# Nanobody design against an antibiotic biosynthesis monooxygenase

The target was an antibiotic biosynthesis monooxygenase from Rhodobacterales.

Target sequence: MQLLCRHDLTDFDAWKAAFDQAAEERRNAGLTVLQAWREADRETRIFVLYEVNVRDKAETYLATEARLMAGRAGVTDSSHHFLQTL

Starting nanobody, numbered sequentially along the chain: QVQLVESGGGLVQAGGSLRLSCAASGRISRHYFMGWFRQAPGKERDIVAAINYKGSDAYYADSVKGRFTISRDNAKNTVYLQMNSLKPEDTAVYYCNAIGYNYPVEDDMDSWGQGTQVTVSS

Predicted starting complex, target first:
Amino acid sequence: MQLLCRHDLTDFDAWKAAFDQAAEERRNAGLTVLQAWREADRETRIFVLYEVNVRDKAETYLATEARLMAGRAGVTDSSHHFLQTL
Amino acid sequence: QVQLVESGGGLVQAGGSLRLSCAASGRISRHYFMGWFRQAPGKERDIVAAINYKGSDAYYADSVKGRFTISRDNAKNTVYLQMNSLKPEDTAVYYCNAIGYNYPVEDDMDSWGQGTQVTVSS
């Protein structure tokens, strides 16, 4: 199972610093970063793809700790999509 | 439209306990967490605890871990916050609300109630 996240940012460097500081929290939630992108025509929008090992823990992380980090890092909007292979 | 009603607050001495309740008047999606938040005078509203729909996993802010327990009863459409070993710094208005993964949350879920006052005296 994978998780695709989209974030709209006001400051990429602030987000990157906060994201890097949350590495242990992501690991404890069973999330492994597979890939990250910036939208080609919108520098203020990024996507991150994760492998999901424990869905309930990933959901709790997204609803709580990830929201707190995002608020401090200037994330203005986010979407999160749990995906299965077709 | 979902309405959320908080209750169970009051005045208690330090070291005491209170149990808060959050009753929902409509259906909340099973993809949403239910959370307790608090706001002290002159401060921003902060998350205290959150619980998933199944009740199988919960989050606690560091300042309340080991003292507060969140639980839910889906048959009663109600979420609880058991607060033990209360401290004066726990004094705040407590609110419940739904928490989604997507941010910002939909307008129907952005409404805050009046909350319930918790006052912890020395």

All structures and effects on binding here are a prediction model's estimates, and none was measured.

## CDR1 and CDR3 against the helix and strand

Once round 1 changed F to A at position 33, I to L at 99 and V to G at 105, the predicted interaction was undermined. The binder's F33 (CDR1) had packed against target helix residues E59, T60 and A63, its I99 (CDR3) against A63, and its V105 had grazed R67. The variant could not be placed reliably. Losing the ring may have mattered, but no substitution was isolated.

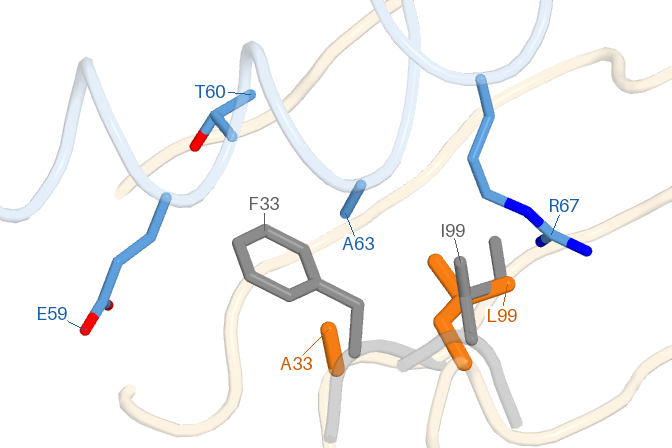
F to A at 33 and I to L at 99, overlaid on the earlier pose near target E59, T60, A63 and R67, with old side chains gray, new ones orange and target residues blue. The close-ups each come from a single predicted structure, whose polar contacts are dashed; the text follows the consensus of the predictions, so the two can differ.

Round 2 introduced Y to Q at position 101, N to V at 102 and Y to G at 103, and we saw looser modelled binding. The binder's Y101 had bridged the target's helix (E59, L62, A63) and strand (H80, F82). Its N102 had hydrogen-bonded to the target's H80 backbone, while its Y103 lay against R67, D77 and S78. No dependable pose emerged, plausibly because so much aromatic surface went at once.

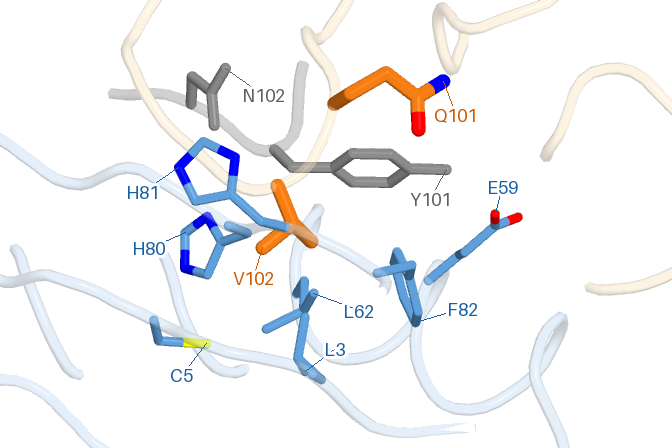
Y to Q at 101 and N to V at 102, overlaid on the earlier pose near target E59, L62, H80 and F82.

With N to R at position 102 alone, in round 3, predicted recognition deteriorated. Asparagine's bond to the target's H80 backbone may have helped hold CDR3 in this design, but the variant's placement was too uncertain to show what arginine did.

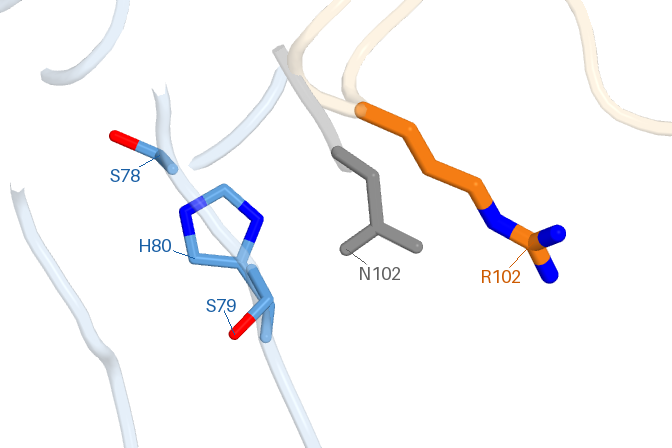
N to R at 102, with target S78, S79 and H80.

## CDR2 and CDR3 hydrogen bonds

Round 4, D to S at position 57 in CDR2, was expected to leave binding about as it was. Serine kept aspartate's hydrogen bond to the target's T60, suggesting that a polar group sufficed without a charge. The binder's Y103 lost its backbone bond to target S78 at no evident cost. The starting design was retained.

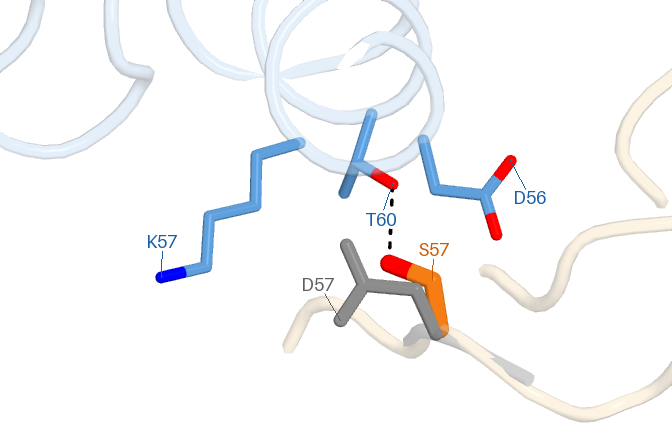
D to S at 57, with target D56, K57 and T60.

Benchmarked against the best design so far, round 5's variant, D to S at position 57 with N to D at 102, ranked about equally for predicted binding. The serine again bonded to target T60 and also packed against D56. The aspartate, close to asparagine in shape, kept the bond to the target's H80 backbone and bonded to its side chain too. Neither substitution was kept.

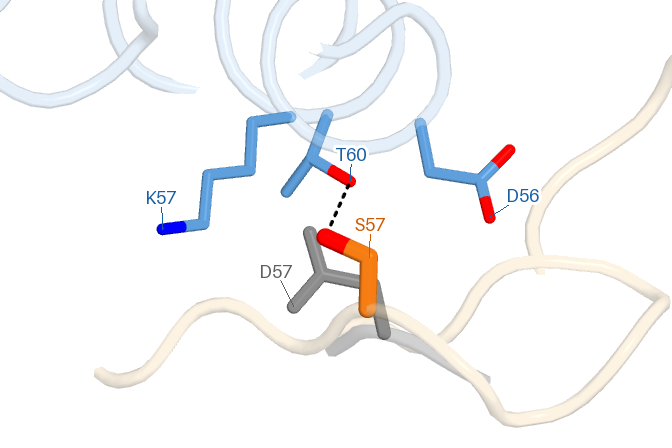
D to S at 57, beside target D56, K57 and T60.

## CDR3 and the aromatic side chains

For round 6's variant, G to N at position 100 and E to K at 106, predicted binding improved greatly. Glycine had only brushed target A63 and R67, whereas asparagine hydrogen-bonded to R67 through its backbone. Position 106 made no lasting contact before or after. The binder's Y103 gave up its backbone bond to target S78 and packed on S79 and H81, and its K54 gained a salt bridge to target D56, although some contacts with H80 were lost. Replacing flexible glycine may have reshaped the loop, but the charge reversal could also have contributed. Both substitutions were carried forward.

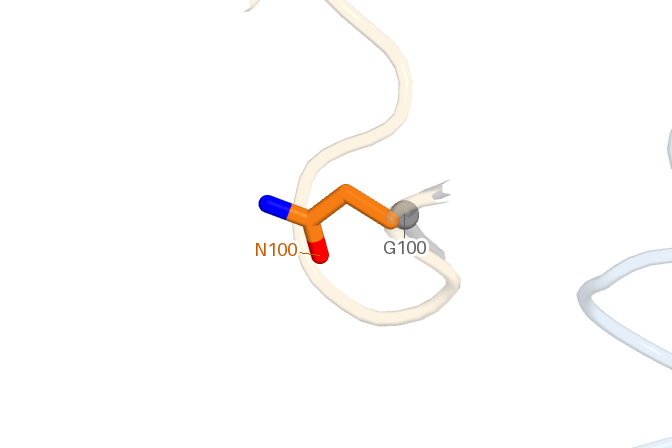
G to N at 100, with no target residue near enough to draw.

Once round 7 changed F to Y at position 33 and Y to W at 101, the modelled interaction was severely undermined. The new tyrosine kept phenylalanine's packing and added hydrogen bonding to target T60. Tryptophan packed much as Y101 had, but lost its hydrogen bonds to target E59 and H80, and the binder's Y103 left S79 and H81. The larger side chains may have displaced the loop, though neither could be blamed individually.

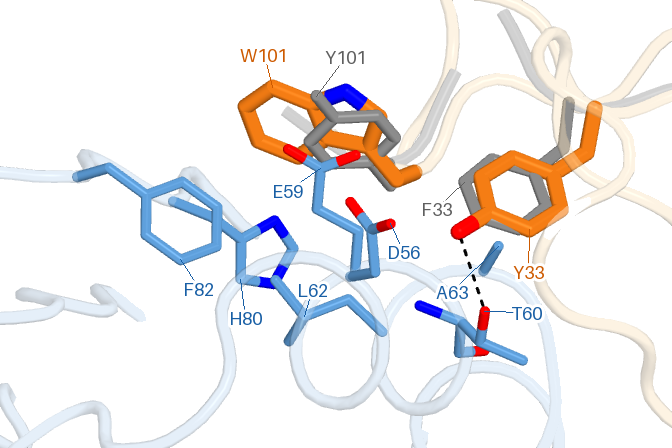
F to Y at 33 and Y to W at 101, with target E59, T60, L62, A63, H80 and F82.

Round 8 introduced F to V at position 33 and Y to K at 103, and the prediction showed looser binding. Valine reached only target A63, giving up E59 and T60. Lysine made a backbone bond to target R67 but lost tyrosine's packing on S79 and H81, perhaps because a flexible chain covers a strand less well than a flat ring. Either substitution could have been responsible.

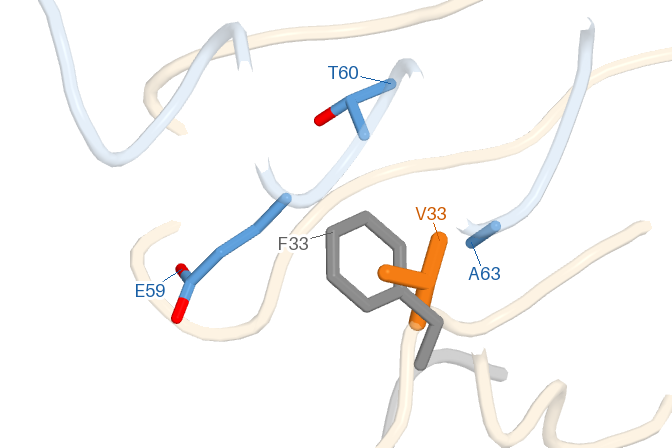
F to V at 33, with target E59, T60 and A63.

When round 9 made N to R at position 102, P to V at 104 and V to R at 105, predicted recognition improved. Arginine 102 kept the backbone pairing with target H80 that asparagine had by then adopted. Proline had packed on target S78 and H80; valine packed on R67 and paired with the S78 backbone. The binder's K106 paired likewise with target T76, while position 105 remained marginal. Proline lacks a backbone NH, so replacing it plausibly let CDR3 run along the strand as an extra edge. All three were carried forward, including the arginine that had fared worse alone in round 3, a sign that context mattered.

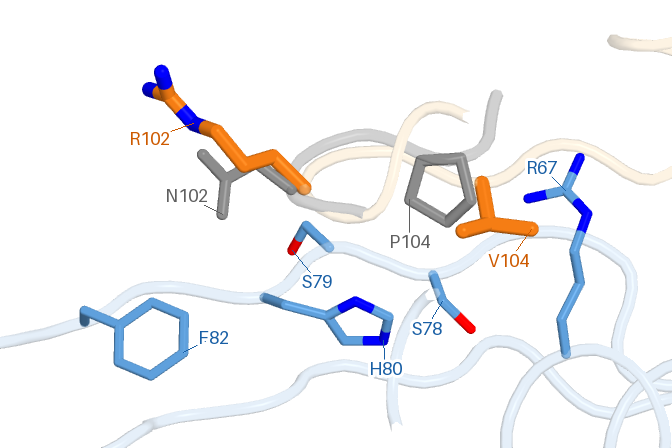
P to V at 104 and N to R at 102, with target R67, S78, S79, H80 and F82.

## The binder's face toward the helix

Round 10, Y to H at position 59, Y to R at 101 and R to T at 105, was expected to weaken binding sharply. In CDR2, histidine packed on target T60 and T64, where tyrosine had covered T64 and E65. Arginine 101 formed a salt bridge with target E59, but sat near the positive R55 and lost the packing on L62, A63 and F82. Threonine 105 stayed peripheral. Putting a charge into that partly hydrophobic site seemed the likeliest cost.

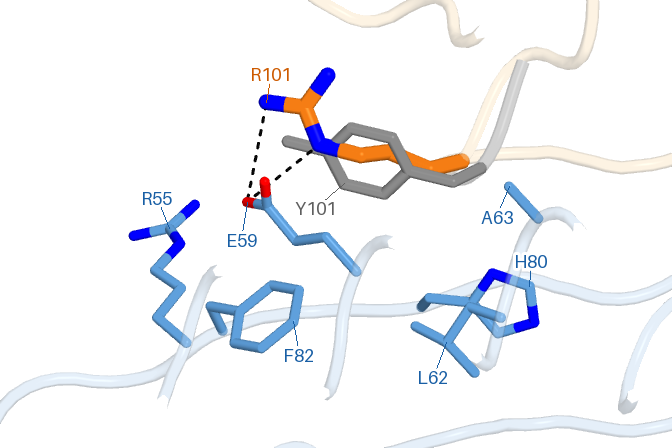
Y to R at 101, with target R55, E59, L62, A63, H80 and F82.

Against the best design so far, round 11's variant, Y to F at position 59, R to N at 102 and R to L at 105, ranked lower for predicted binding. Phenylalanine still packed on target T64 and E65, asparagine still paired with the H80 backbone, and leucine hardly reached the target. These contacts did not explain the decline.

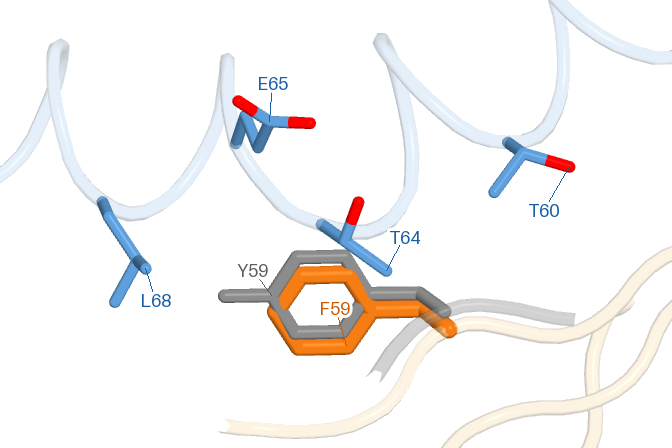
Y to F at 59, with target T60, T64, E65 and L68.

For round 12's variant, F to V at position 33 alone, binding probably improved. Valine again kept only target A63. However, the binder's D57 now packed on target D56 and K57, and its V104 on H80, while framework residue I47 left target L68. A smaller side chain may have let the neighboring loops settle closer. The substitution was kept, and it cast suspicion on lysine 103 in round 8, though that design had a different CDR3.

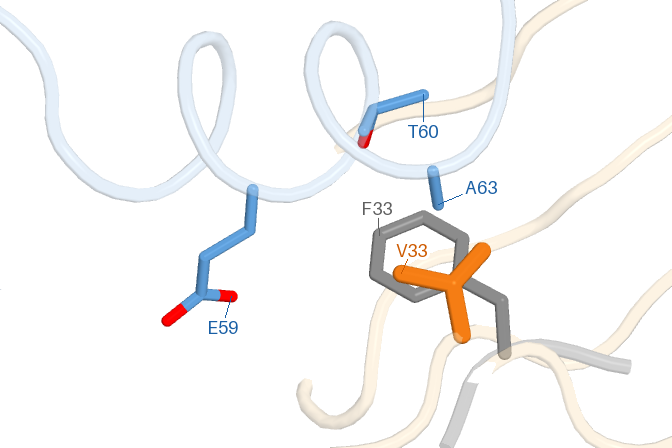
F to V at 33, beside target E59, T60 and A63.

Once round 13 changed R to S at position 30, K to S at 54 and I to L at 99, the predicted interaction was roughly preserved. Position 30 had no stable contact either way. Serine 54 lost the salt bridge to target D56, which therefore seemed dispensable, and leucine packed on target A63 and R67 as isoleucine had. None was kept.

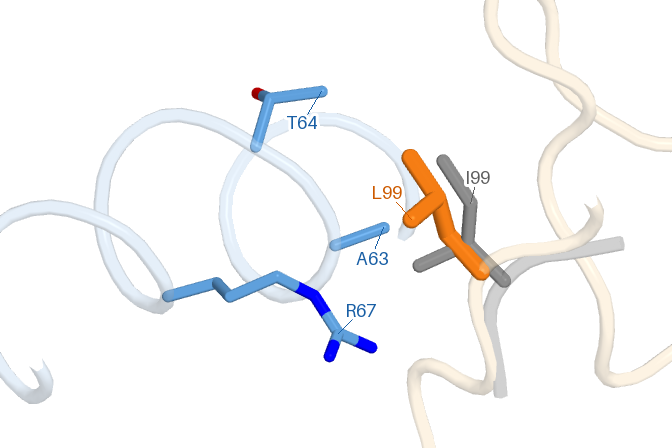
I to L at 99, with target A63, T64 and R67.

Round 14 introduced I to L at position 99 alone, and modelled binding held steady. Both isomers packed on target A63 and R67, so the site apparently tolerated either branching pattern. Isoleucine stayed.

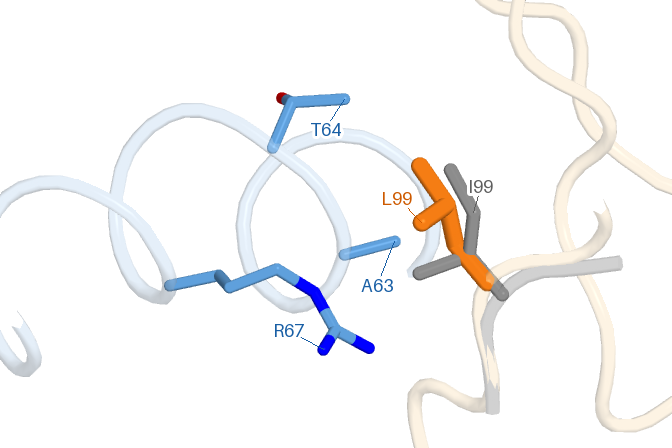
I to L at 99, beside target A63, T64 and R67.

With V to H at position 33, in round 15, predicted recognition deteriorated markedly. Histidine reached target E59 as well as A63, but the binder's Y101 lost its packing and hydrogen bond with E59, and its Y59 left target E65. The polar ring seemed to compete with Y101 for the same glutamate. New salt bridges from binder E44 and D46 to target R72 did not compensate.

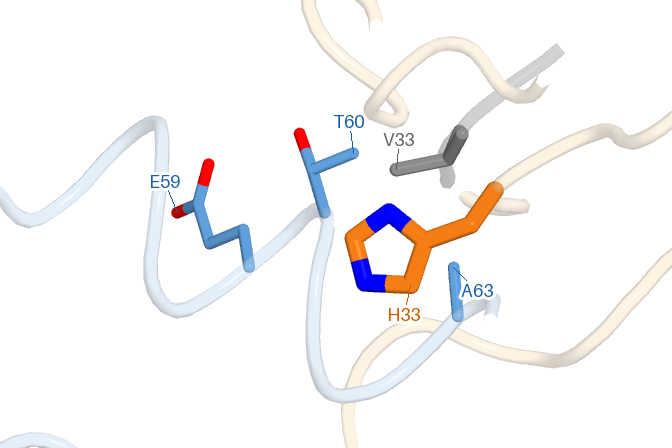
V to H at 33, with target E59, T60 and A63.

## CDR3 between helix and strand

Round 16, D to H at position 57, N to D at 100 and Y to N at 101, was expected to weaken binding greatly. Histidine kept the bond to target T60, while position 100 lost its by now faint contact with R67. Asparagine 101 bonded to the target's helix backbone but gave up tyrosine's packing on E59, L62, A63 and F82 and its bond to R55. The binder's D108 also lost a salt bridge to target R67. The missing ring was a plausible cause, though not an isolated one.

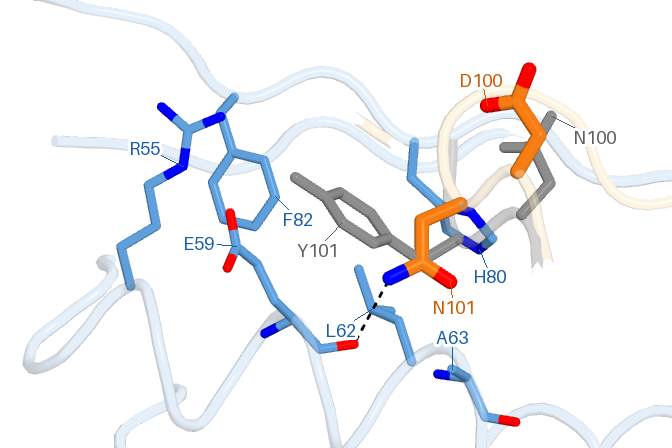
Y to N at 101 and N to D at 100, with target R55, E59, L62, A63, H80 and F82.

Compared with the best design so far, round 17's variant, R to S at position 105, ranked about equally for predicted binding. Both side chains merely skimmed target R67, T76 and D77, suggesting that this position contributed little. Arginine stayed.

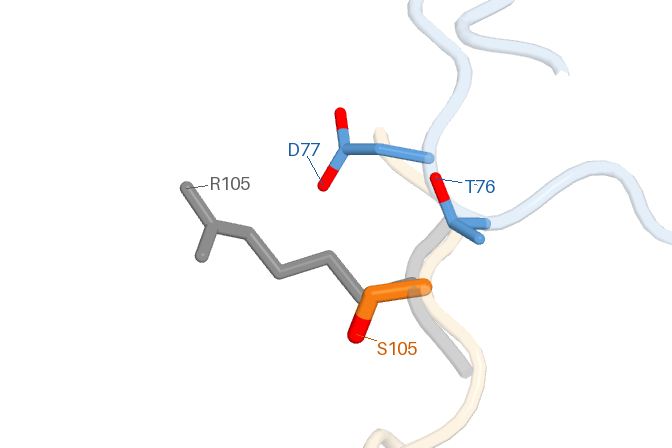
R to S at 105, with target T76 and D77.

## The whole interface

The best design overall came from round 12 and carried V33, N100, R102, V104, R105 and K106. It had a confidently modelled interface and was predicted to bind far better than the start.

Final sequence: QVQLVESGGGLVQAGGSLRLSCAASGRISRHYVMGWFRQAPGKERDIVAAINYKGSDAYYADSVKGRFTISRDNAKNTVYLQMNSLKPEDTAVYYCNAINYRYVRKDDMDSWGQGTQVTVSS

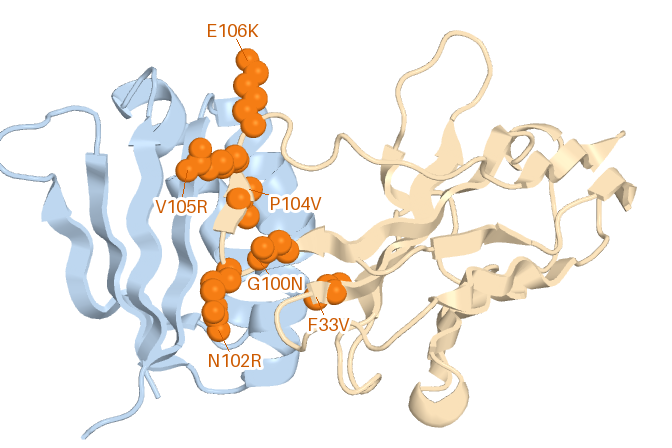
The final complex, with the target pale blue, the binder pale orange and side chains that differ from the start as orange spheres.

The predictions favored a CDR3 that paired with the target's strand through its backbone, with binder positions 102, 104 and 106 facing H80, S78 and T76. That argued for valine over proline at 104. They favored tyrosine at binder position 101, packed among target L62, A63 and F82 and bonded to R55 and E59, and tyrosine at 103, over target S79 and H81. Every variant replacing either tyrosine ranked lower, though always alongside other substitutions.

Along the helix, they favored compact, nonpolar valine at binder position 33 and isoleucine or leucine at 99, both against target A63. A small polar residue at binder position 57 served target T60, the binder's Y59 covered T64 and E65, and its D108 paired with R67. Binder positions 30, 54 and 105 appeared tolerant. The things to avoid were a polar ring at 33, which was predicted to weaken binding, and any new salt bridge or hydrogen bond that came at the expense of Y101's contacts.